RecX is a bacterial regulatory protein that modulates the recombinase RecA. The site considered here is a patch of helices and loops, with exposed tyrosines and leucines bordered by arginines.

Target sequence: MNEQLQKAKDAAYNYLSYRARSVKEVRDKLAQKEFAEETIEQAVNDLQRQKLLNDREFARRFVEARLGRANGSRKLAQELRRKGIETEIIDEVLGEFAATLDSEERAIGLLGKQAWRYRGLERDKAKRRMLGFLARRGYDAQMARSAVDKVWQELQELEDEVEGS

The binder is an 86-residue minibinder with this starting sequence: GLSDEELDELEEMKVNMEAFRAILDEAKKMVEAAPNGTPDEVVQEAVYKRAKEVLEKNIKNPYNAELALKLTLALAAEYLEEKKAR

Folding the sequences together gives this model.
Amino acid sequence: MNEQLQKAKDAAYNYLSYRARSVKEVRDKLAQKEFAEETIEQAVNDLQRQKLLNDREFARRFVEARLGRANGSRKLAQELRRKGIETEIIDEVLGEFAATLDSEERAIGLLGKQAWRYRGLERDKAKRRMLGFLARRGYDAQMARSAVDKVWQELQELEDEVEGS
Amino acid sequence: GLSDEELDELEEMKVNMEAFRAILDEAKKMVEAAPNGTPDEVVQEAVYKRAKEVLEKNIKNPYNAELALKLTLALAAEYLEEKKAR
């Protein structure tokens, strides 16, 4: 075994012991440790053969772990690009989760957690704030508008129920 | 400061690394303790069973637990080769 190659693989093993990593993350880590580029590429190839690196599987698990968080598909795509995941893989993976990530129900749920912010506001002001919140989270504008309309309706129905009691 | 999510991720990473270090030390001892002539497959199976038990108990994310198991087995194979070279 090449001594430099083994040292690079040992460094990568330690880095991977904390959590799964993308290929770019491992390349960057080994470059930071000043391994030669030829050694880095050999180590990366070996790690891929060992199934210790797989960008497609990394991306799937990255997105899956974040389904319960507020970020929409556009924000997740941006994060995966920063991790060095190829655009084709990003598109494929986000497509696999699109029904969940870009779902109106998820957007309604997120706005519902923020309902106290919108109570008592004038209609147009409340809707602008809800749209802004979803936009910052990377939700599609047309779907966000639909979710906002439904949340506004729900807020009005709740106010009617309280007054009718 | 760090968000609650970021703090949870850092704590998870620490737990993962600690579990990995513990089982790696144990695997090295298992390889060294194996009698000369023990087939590699027997030693690897023993390491696999113990590592799977420890890692699945201590690492919450199943993907990271499986990754740590693969790392442990890869290093156990290296320990076996080093022992034979002596």

The binder's first helix lies along Ser17, Tyr18 and Arg19 of the target and reaches its Arg66 and Arg69. The third helix covers the target's Tyr13, Leu16, Ala20 and Leu52. Each round alters the template, meaning the best design so far. All structures are computed rather than measured, and every effect on binding is a judgement drawn from a model's rating of the interface.

## Round 1: F20W and L67Y

Two binder side chains grow: Phe20, which rests on target Ser17, and Leu67, which sits among target Leu16, Ala20 and Leu52. The modelled interaction gets much weaker, and the template stands.

Both new rings keep those partners, and Tyr67 adds a hydrogen bond to the backbone of Leu52. Elsewhere, binder Asn16 loses target Tyr18 and binder Tyr63 leaves target Ala20. The extra bulk may displace its neighbours, though the two changes cannot be separated.

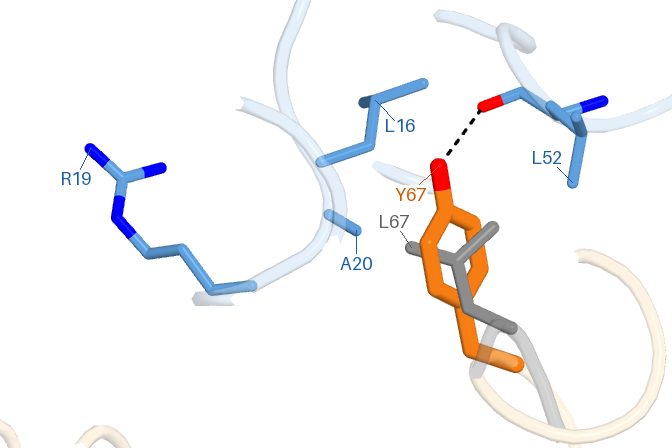
L67Y beside target Leu16, Arg19, Ala20 and Leu52, with the old side chain gray, the new one orange and target residues blue. The close-ups each come from a single predicted structure, whose polar contacts are dashed; the text counts only contacts that most of the models share.

## Round 2: M17A

Met17, in the binder's first helix, lies against target Tyr18 and is cut back to alanine. This variant scores above the template and replaces it.

Ala17 still touches Tyr18. A methyl group seems to be enough here, and it may spare the interface from accommodating a long, flexible chain.

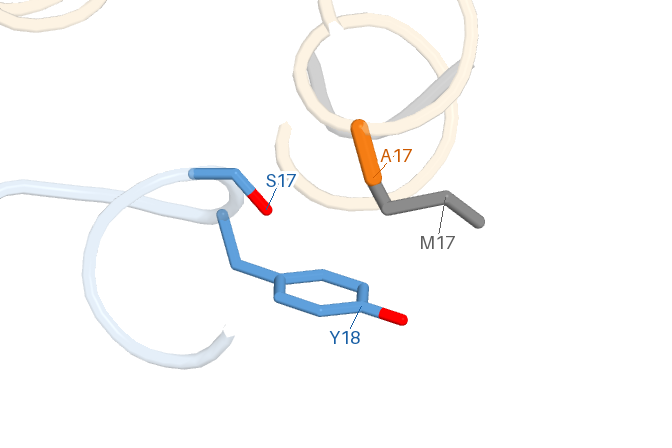
M17A next to target Ser17 and Tyr18.

## Round 3: E9F and F20I

In the binder's first helix, Glu9 forms a salt bridge with target Arg66, and Phe20 meets target Ser17. With phenylalanine and isoleucine in their respective places, the design scores far below the template and is set aside.

The binder can no longer be placed reliably, so its new contacts are unknown. The lost charge pair, the lost ring at position 20, or both could be responsible.

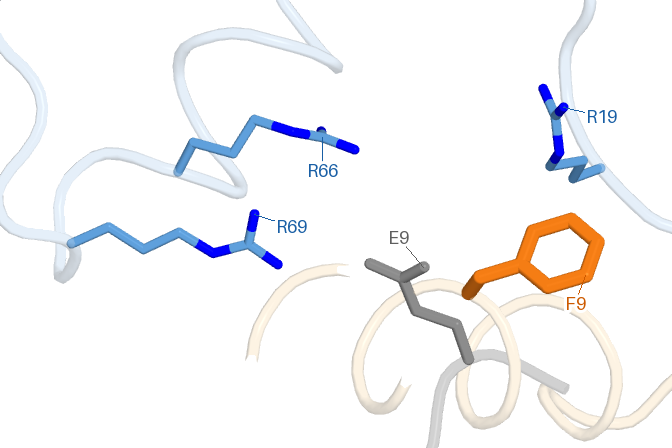
E9F with target Arg19, Arg66 and Arg69.

## Round 4: D25P and A68N

Neither Asp25 in the binder's first helix nor Ala68 in its third has a lasting contact with the target. When they become proline and asparagine, the modelled interaction gets stronger, and both changes join M17A in the template.

Asn68 lies against target Ser17 and hydrogen-bonds to its backbone, while Pro25 stays out of the interface. Binder Ala74 now reaches target Tyr13, although binder Asn64 loosens from target Arg19 and Ala20, and binder Leu67 from target Leu16. The new hydrogen bond is a plausible source of the gain, but an indirect effect of proline cannot be excluded.

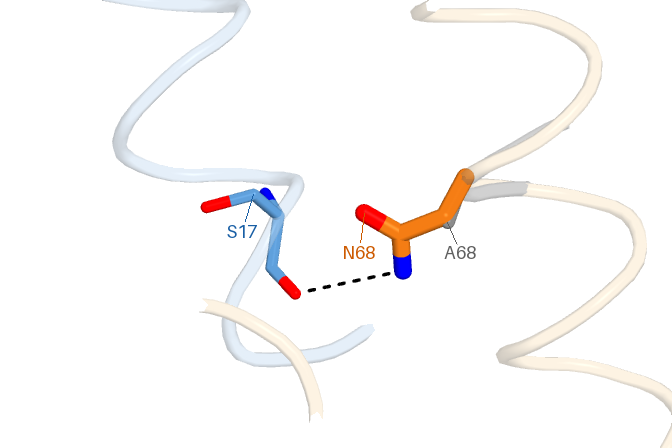
A68N beside target Ser17.

## Round 5: M13W and F20Y

Binder Met13, lying on target Tyr18 and Arg19, becomes tryptophan, and binder Phe20, on target Ser17, becomes tyrosine. The result scores about level with the template, which is retained.

Trp13 keeps the same partners, and Tyr20 touches target Tyr13 as well as Ser17. There appears to be room for these larger side chains, with no net reward for filling it.

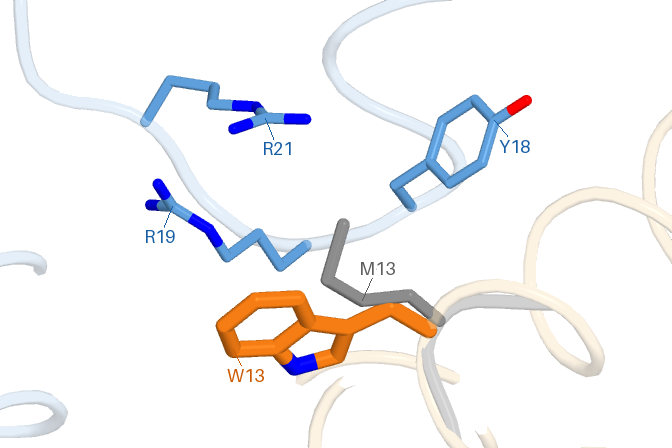
M13W near target Tyr18, Arg19 and Arg21.

## Round 6: L67V and L71M

Two leucines in the binder's third helix change: Leu67, touching target Ala20 and Leu52, and Leu71, spanning target Tyr13, Leu16, Ser17 and Leu52. The modelled interaction is essentially unchanged, and neither change is kept.

Val67 only grazes Leu16 and Leu52, while Met71 inherits all of its predecessor's partners. Binder Asn64 regains target Arg19 and Ala20, but target Tyr13 loses its contact with binder Ala74 and its hydrogen bond to binder Glu78. These shifts may cancel.

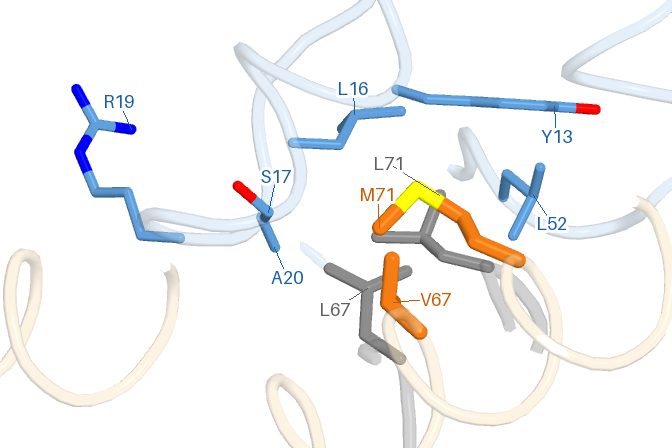
L71M and L67V among target Tyr13, Leu16, Ser17, Ala20 and Leu52.

## Round 7: L67I

Binder Leu67, against target Ala20 and Leu52, is exchanged for its isomer. The variant scores much like the template and does not replace it.

Ile67 holds only Leu52. Binder Asn64 again recovers its contacts, while binder Lys70 and Ala74 lose theirs. The exact shape of an aliphatic side chain seems to matter little here.

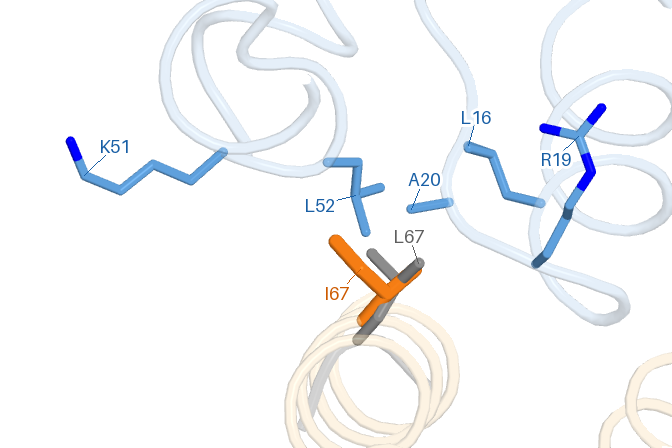
L67I with target Leu16, Arg19, Ala20, Lys51 and Leu52.

## Round 8: A17Y and N68H

Rings replace binder Ala17, which touches target Tyr18, and binder Asn68, which bonds to the backbone of target Ser17. The modelled interaction weakens, so the pair is dropped.

His68 preserves the backbone bond and Tyr17 still meets Tyr18. However, binder Arg21 loses its hydrogen bond to Tyr18, and binder Lys70 leaves target Leu52. Crowding at position 17 would fit the earlier preference for alanine over methionine, though the histidine may contribute.

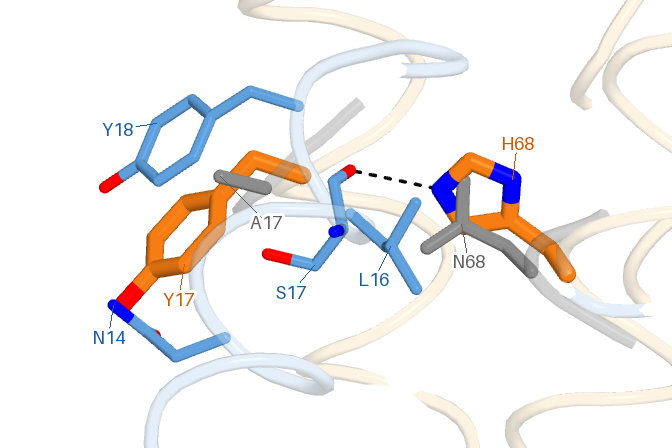
A17Y and N68H alongside target Asn14, Leu16, Ser17 and Tyr18.

## Round 9: L75A

Leu75, in the binder's third helix, leans on target Tyr13. Shortening it to alanine makes no clear difference to the modelled interaction, and the template keeps leucine.

Ala75 still reaches Tyr13, and binder Phe20 now touches that ring too, perhaps making up for the missing atoms.

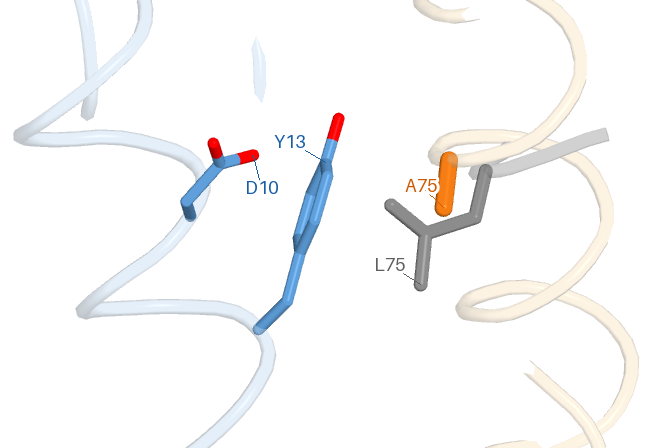
L75A near target Asp10 and Tyr13.

## Round 10: L67K

A positive charge is introduced at binder Leu67, between target Ala20 and Leu52. This design scores below the template and is not carried forward.

Lys67 hydrogen-bonds to the backbone of target Leu16 and lies along target Arg19 and Ala20, but neither it nor binder Lys70 holds Leu52. The polar bond probably fails to repay the loss of nonpolar packing, especially with a charge placed beside an arginine.

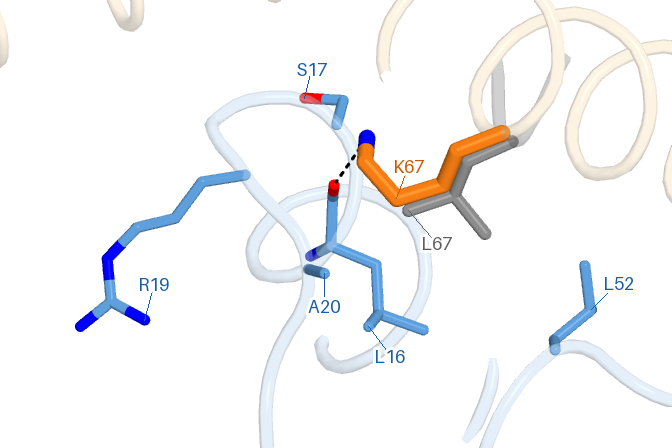
L67K among target Leu16, Ser17, Arg19, Ala20 and Leu52.

## Round 11: R21Q and E78L

Binder Arg21 hydrogen-bonds to target Tyr18, while binder Glu78 bonds to target Gln6 and Tyr13, close to the like charge of target Asp10. With both made neutral, the design scores on a par with the template, which stays.

Gln21 merely brushes target Asn14, and Leu78 rests on Gln6. Either the lost hydrogen bonds are worth little, or relief from repulsion by Asp10 offsets them.

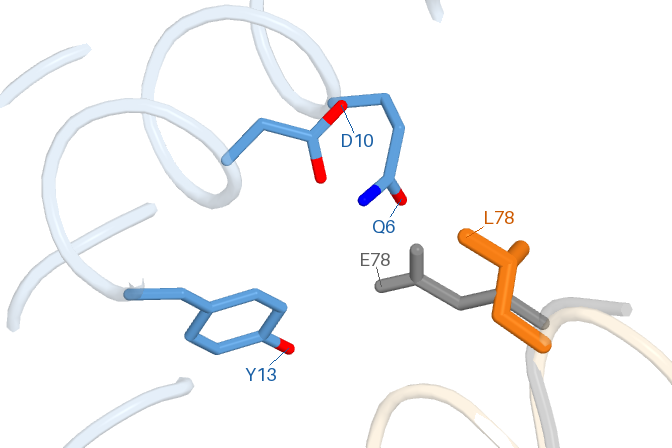
E78L facing target Gln6, Asp10 and Tyr13.

## Round 12: E9H

Histidine replaces binder Glu9, which in this template pairs with target Arg66 and Arg69. The modelled interaction holds about steady, and the change is not adopted.

His9 finds no consistent partner, so the salt bridges look dispensable, as charge pairs exposed to water often are. Loss of this charge alone is therefore unlikely to explain round 3.

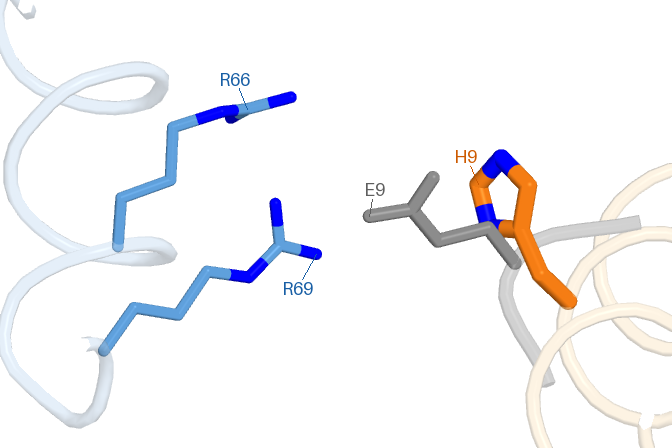
E9H near target Arg66 and Arg69.

## Round 13: N64E

Asn64, in the binder's third helix, has only glancing contact with target Arg19 and Ala20. A glutamate there scores about the same, leaving the template as it is.

Glu64 settles against Arg19 and bonds to the backbone of Ala20. The same contacts return in rounds 6 and 7 without a gain, which suggests they add little.

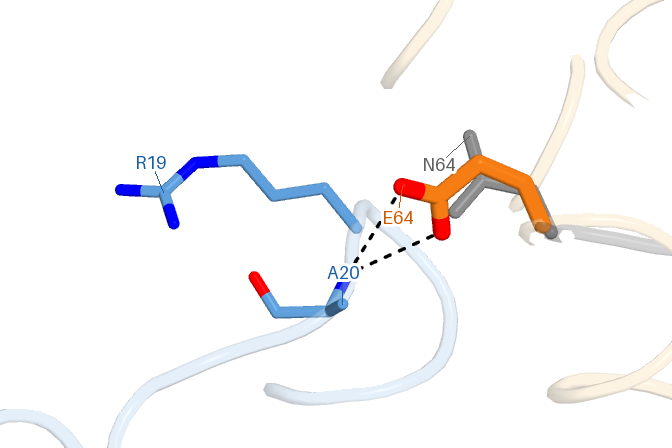
N64E beside target Arg19 and Ala20.

## Round 14: A17R and L67Y

Binder Ala17, on target Tyr18, becomes arginine, and binder Leu67, on target Ala20 and Leu52, becomes tyrosine. The design falls far below the template, and both changes are discarded.

Arg17 hydrogen-bonds to target Asn14 and Ser17, and Tyr67 to the backbone of Leu52. Yet binder Glu9, Arg21 and Asn68 lose their polar links to target Arg69, Tyr18 and Ser17, respectively. As in round 1, large side chains seem to gain local bonds while disturbing the wider fit. Tyr67 is common to both rounds but is never tested alone.

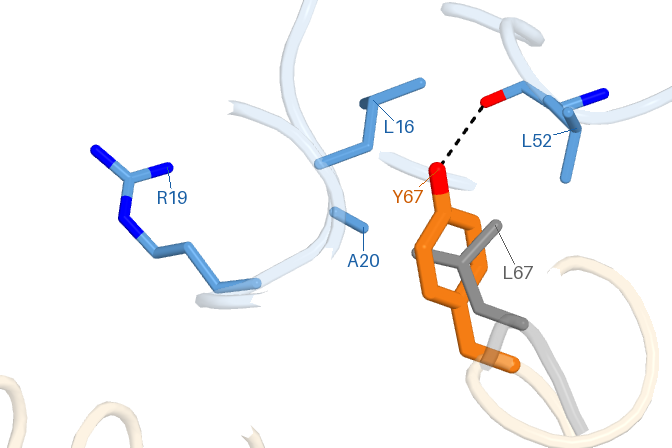
L67Y against target Leu16, Arg19, Ala20 and Leu52.

## Round 15: L71A and E78R

Binder Leu71, which contacts target Tyr13, Leu16, Ser17 and Leu52, shrinks to alanine. Binder Glu78, bonded to target Gln6 and Tyr13, reverses its charge. The modelled interaction is neither clearly stronger nor weaker, and the template remains.

Ala71 retains only Tyr13, while Arg78 touches Gln6 and forms a salt bridge with target Asp10. Better charge matching may balance poorer packing, or both effects may be small.

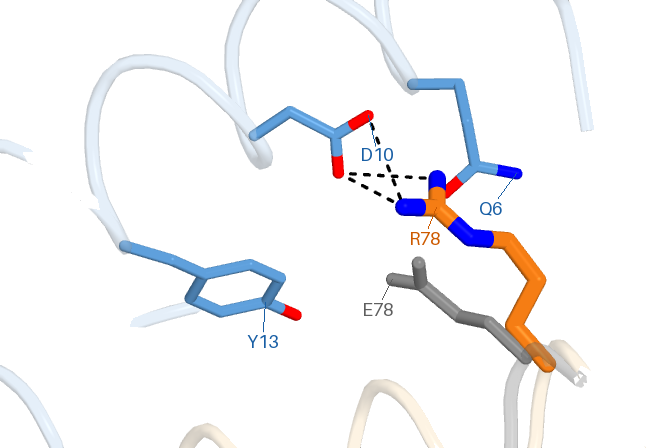
E78R with target Gln6, Asp10 and Tyr13.

## The resulting design

The best design is the template from round 4, carrying M17A, D25P and A68N. It scores far above the start, and its interface is predicted with confidence.

Final sequence: GLSDEELDELEEMKVNAEAFRAILPEAKKMVEAAPNGTPDEVVQEAVYKRAKEVLEKNIKNPYNAELNLKLTLALAAEYLEEKKAR

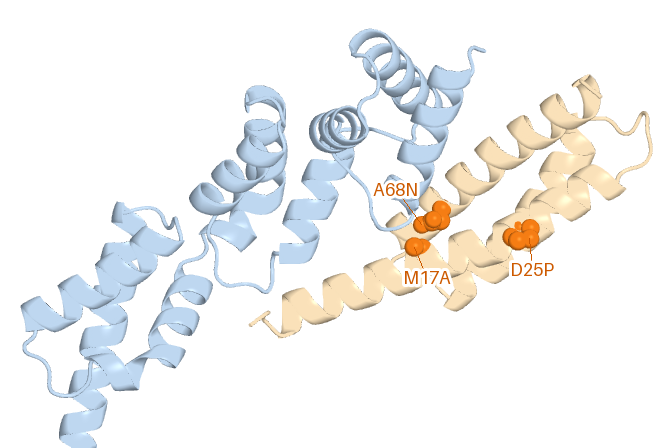
The whole final complex, with the target pale blue, the binder pale orange and side chains that differ from the start as orange spheres.

## What RecX asks of a binder

Two binder helices carry the modelled interface. Positions 13, 16, 17, 20 and 21 gather around target Ser17 and Tyr18, while positions 63, 67, 70, 71, 74 and 75 cover the surface formed by target Ala20, Leu52 and Tyr13.

The predictions favor a small side chain at binder position 17 and an aliphatic one at 67, where leucine, isoleucine and, alongside Met71, valine perform alike. They also favor Asn68, which reaches the target's backbone, though its benefit is seen only together with Pro25. Phenylalanine or tyrosine suits position 20, whereas tryptophan and isoleucine appear there only in much weaker modelled pairs. Binder positions 9, 13, 21, 64, 71, 75 and 78 each accept a substitute with little predicted effect, several as part of a pair.

The predictions argue against lysine at binder position 67 and, on the evidence of paired changes, against tyrosine there or bulky residues at 17. Several of these side chains add hydrogen bonds in designs that nonetheless score lower, so at this site a suitable size and nonpolar fit appear to matter more than an extra polar contact.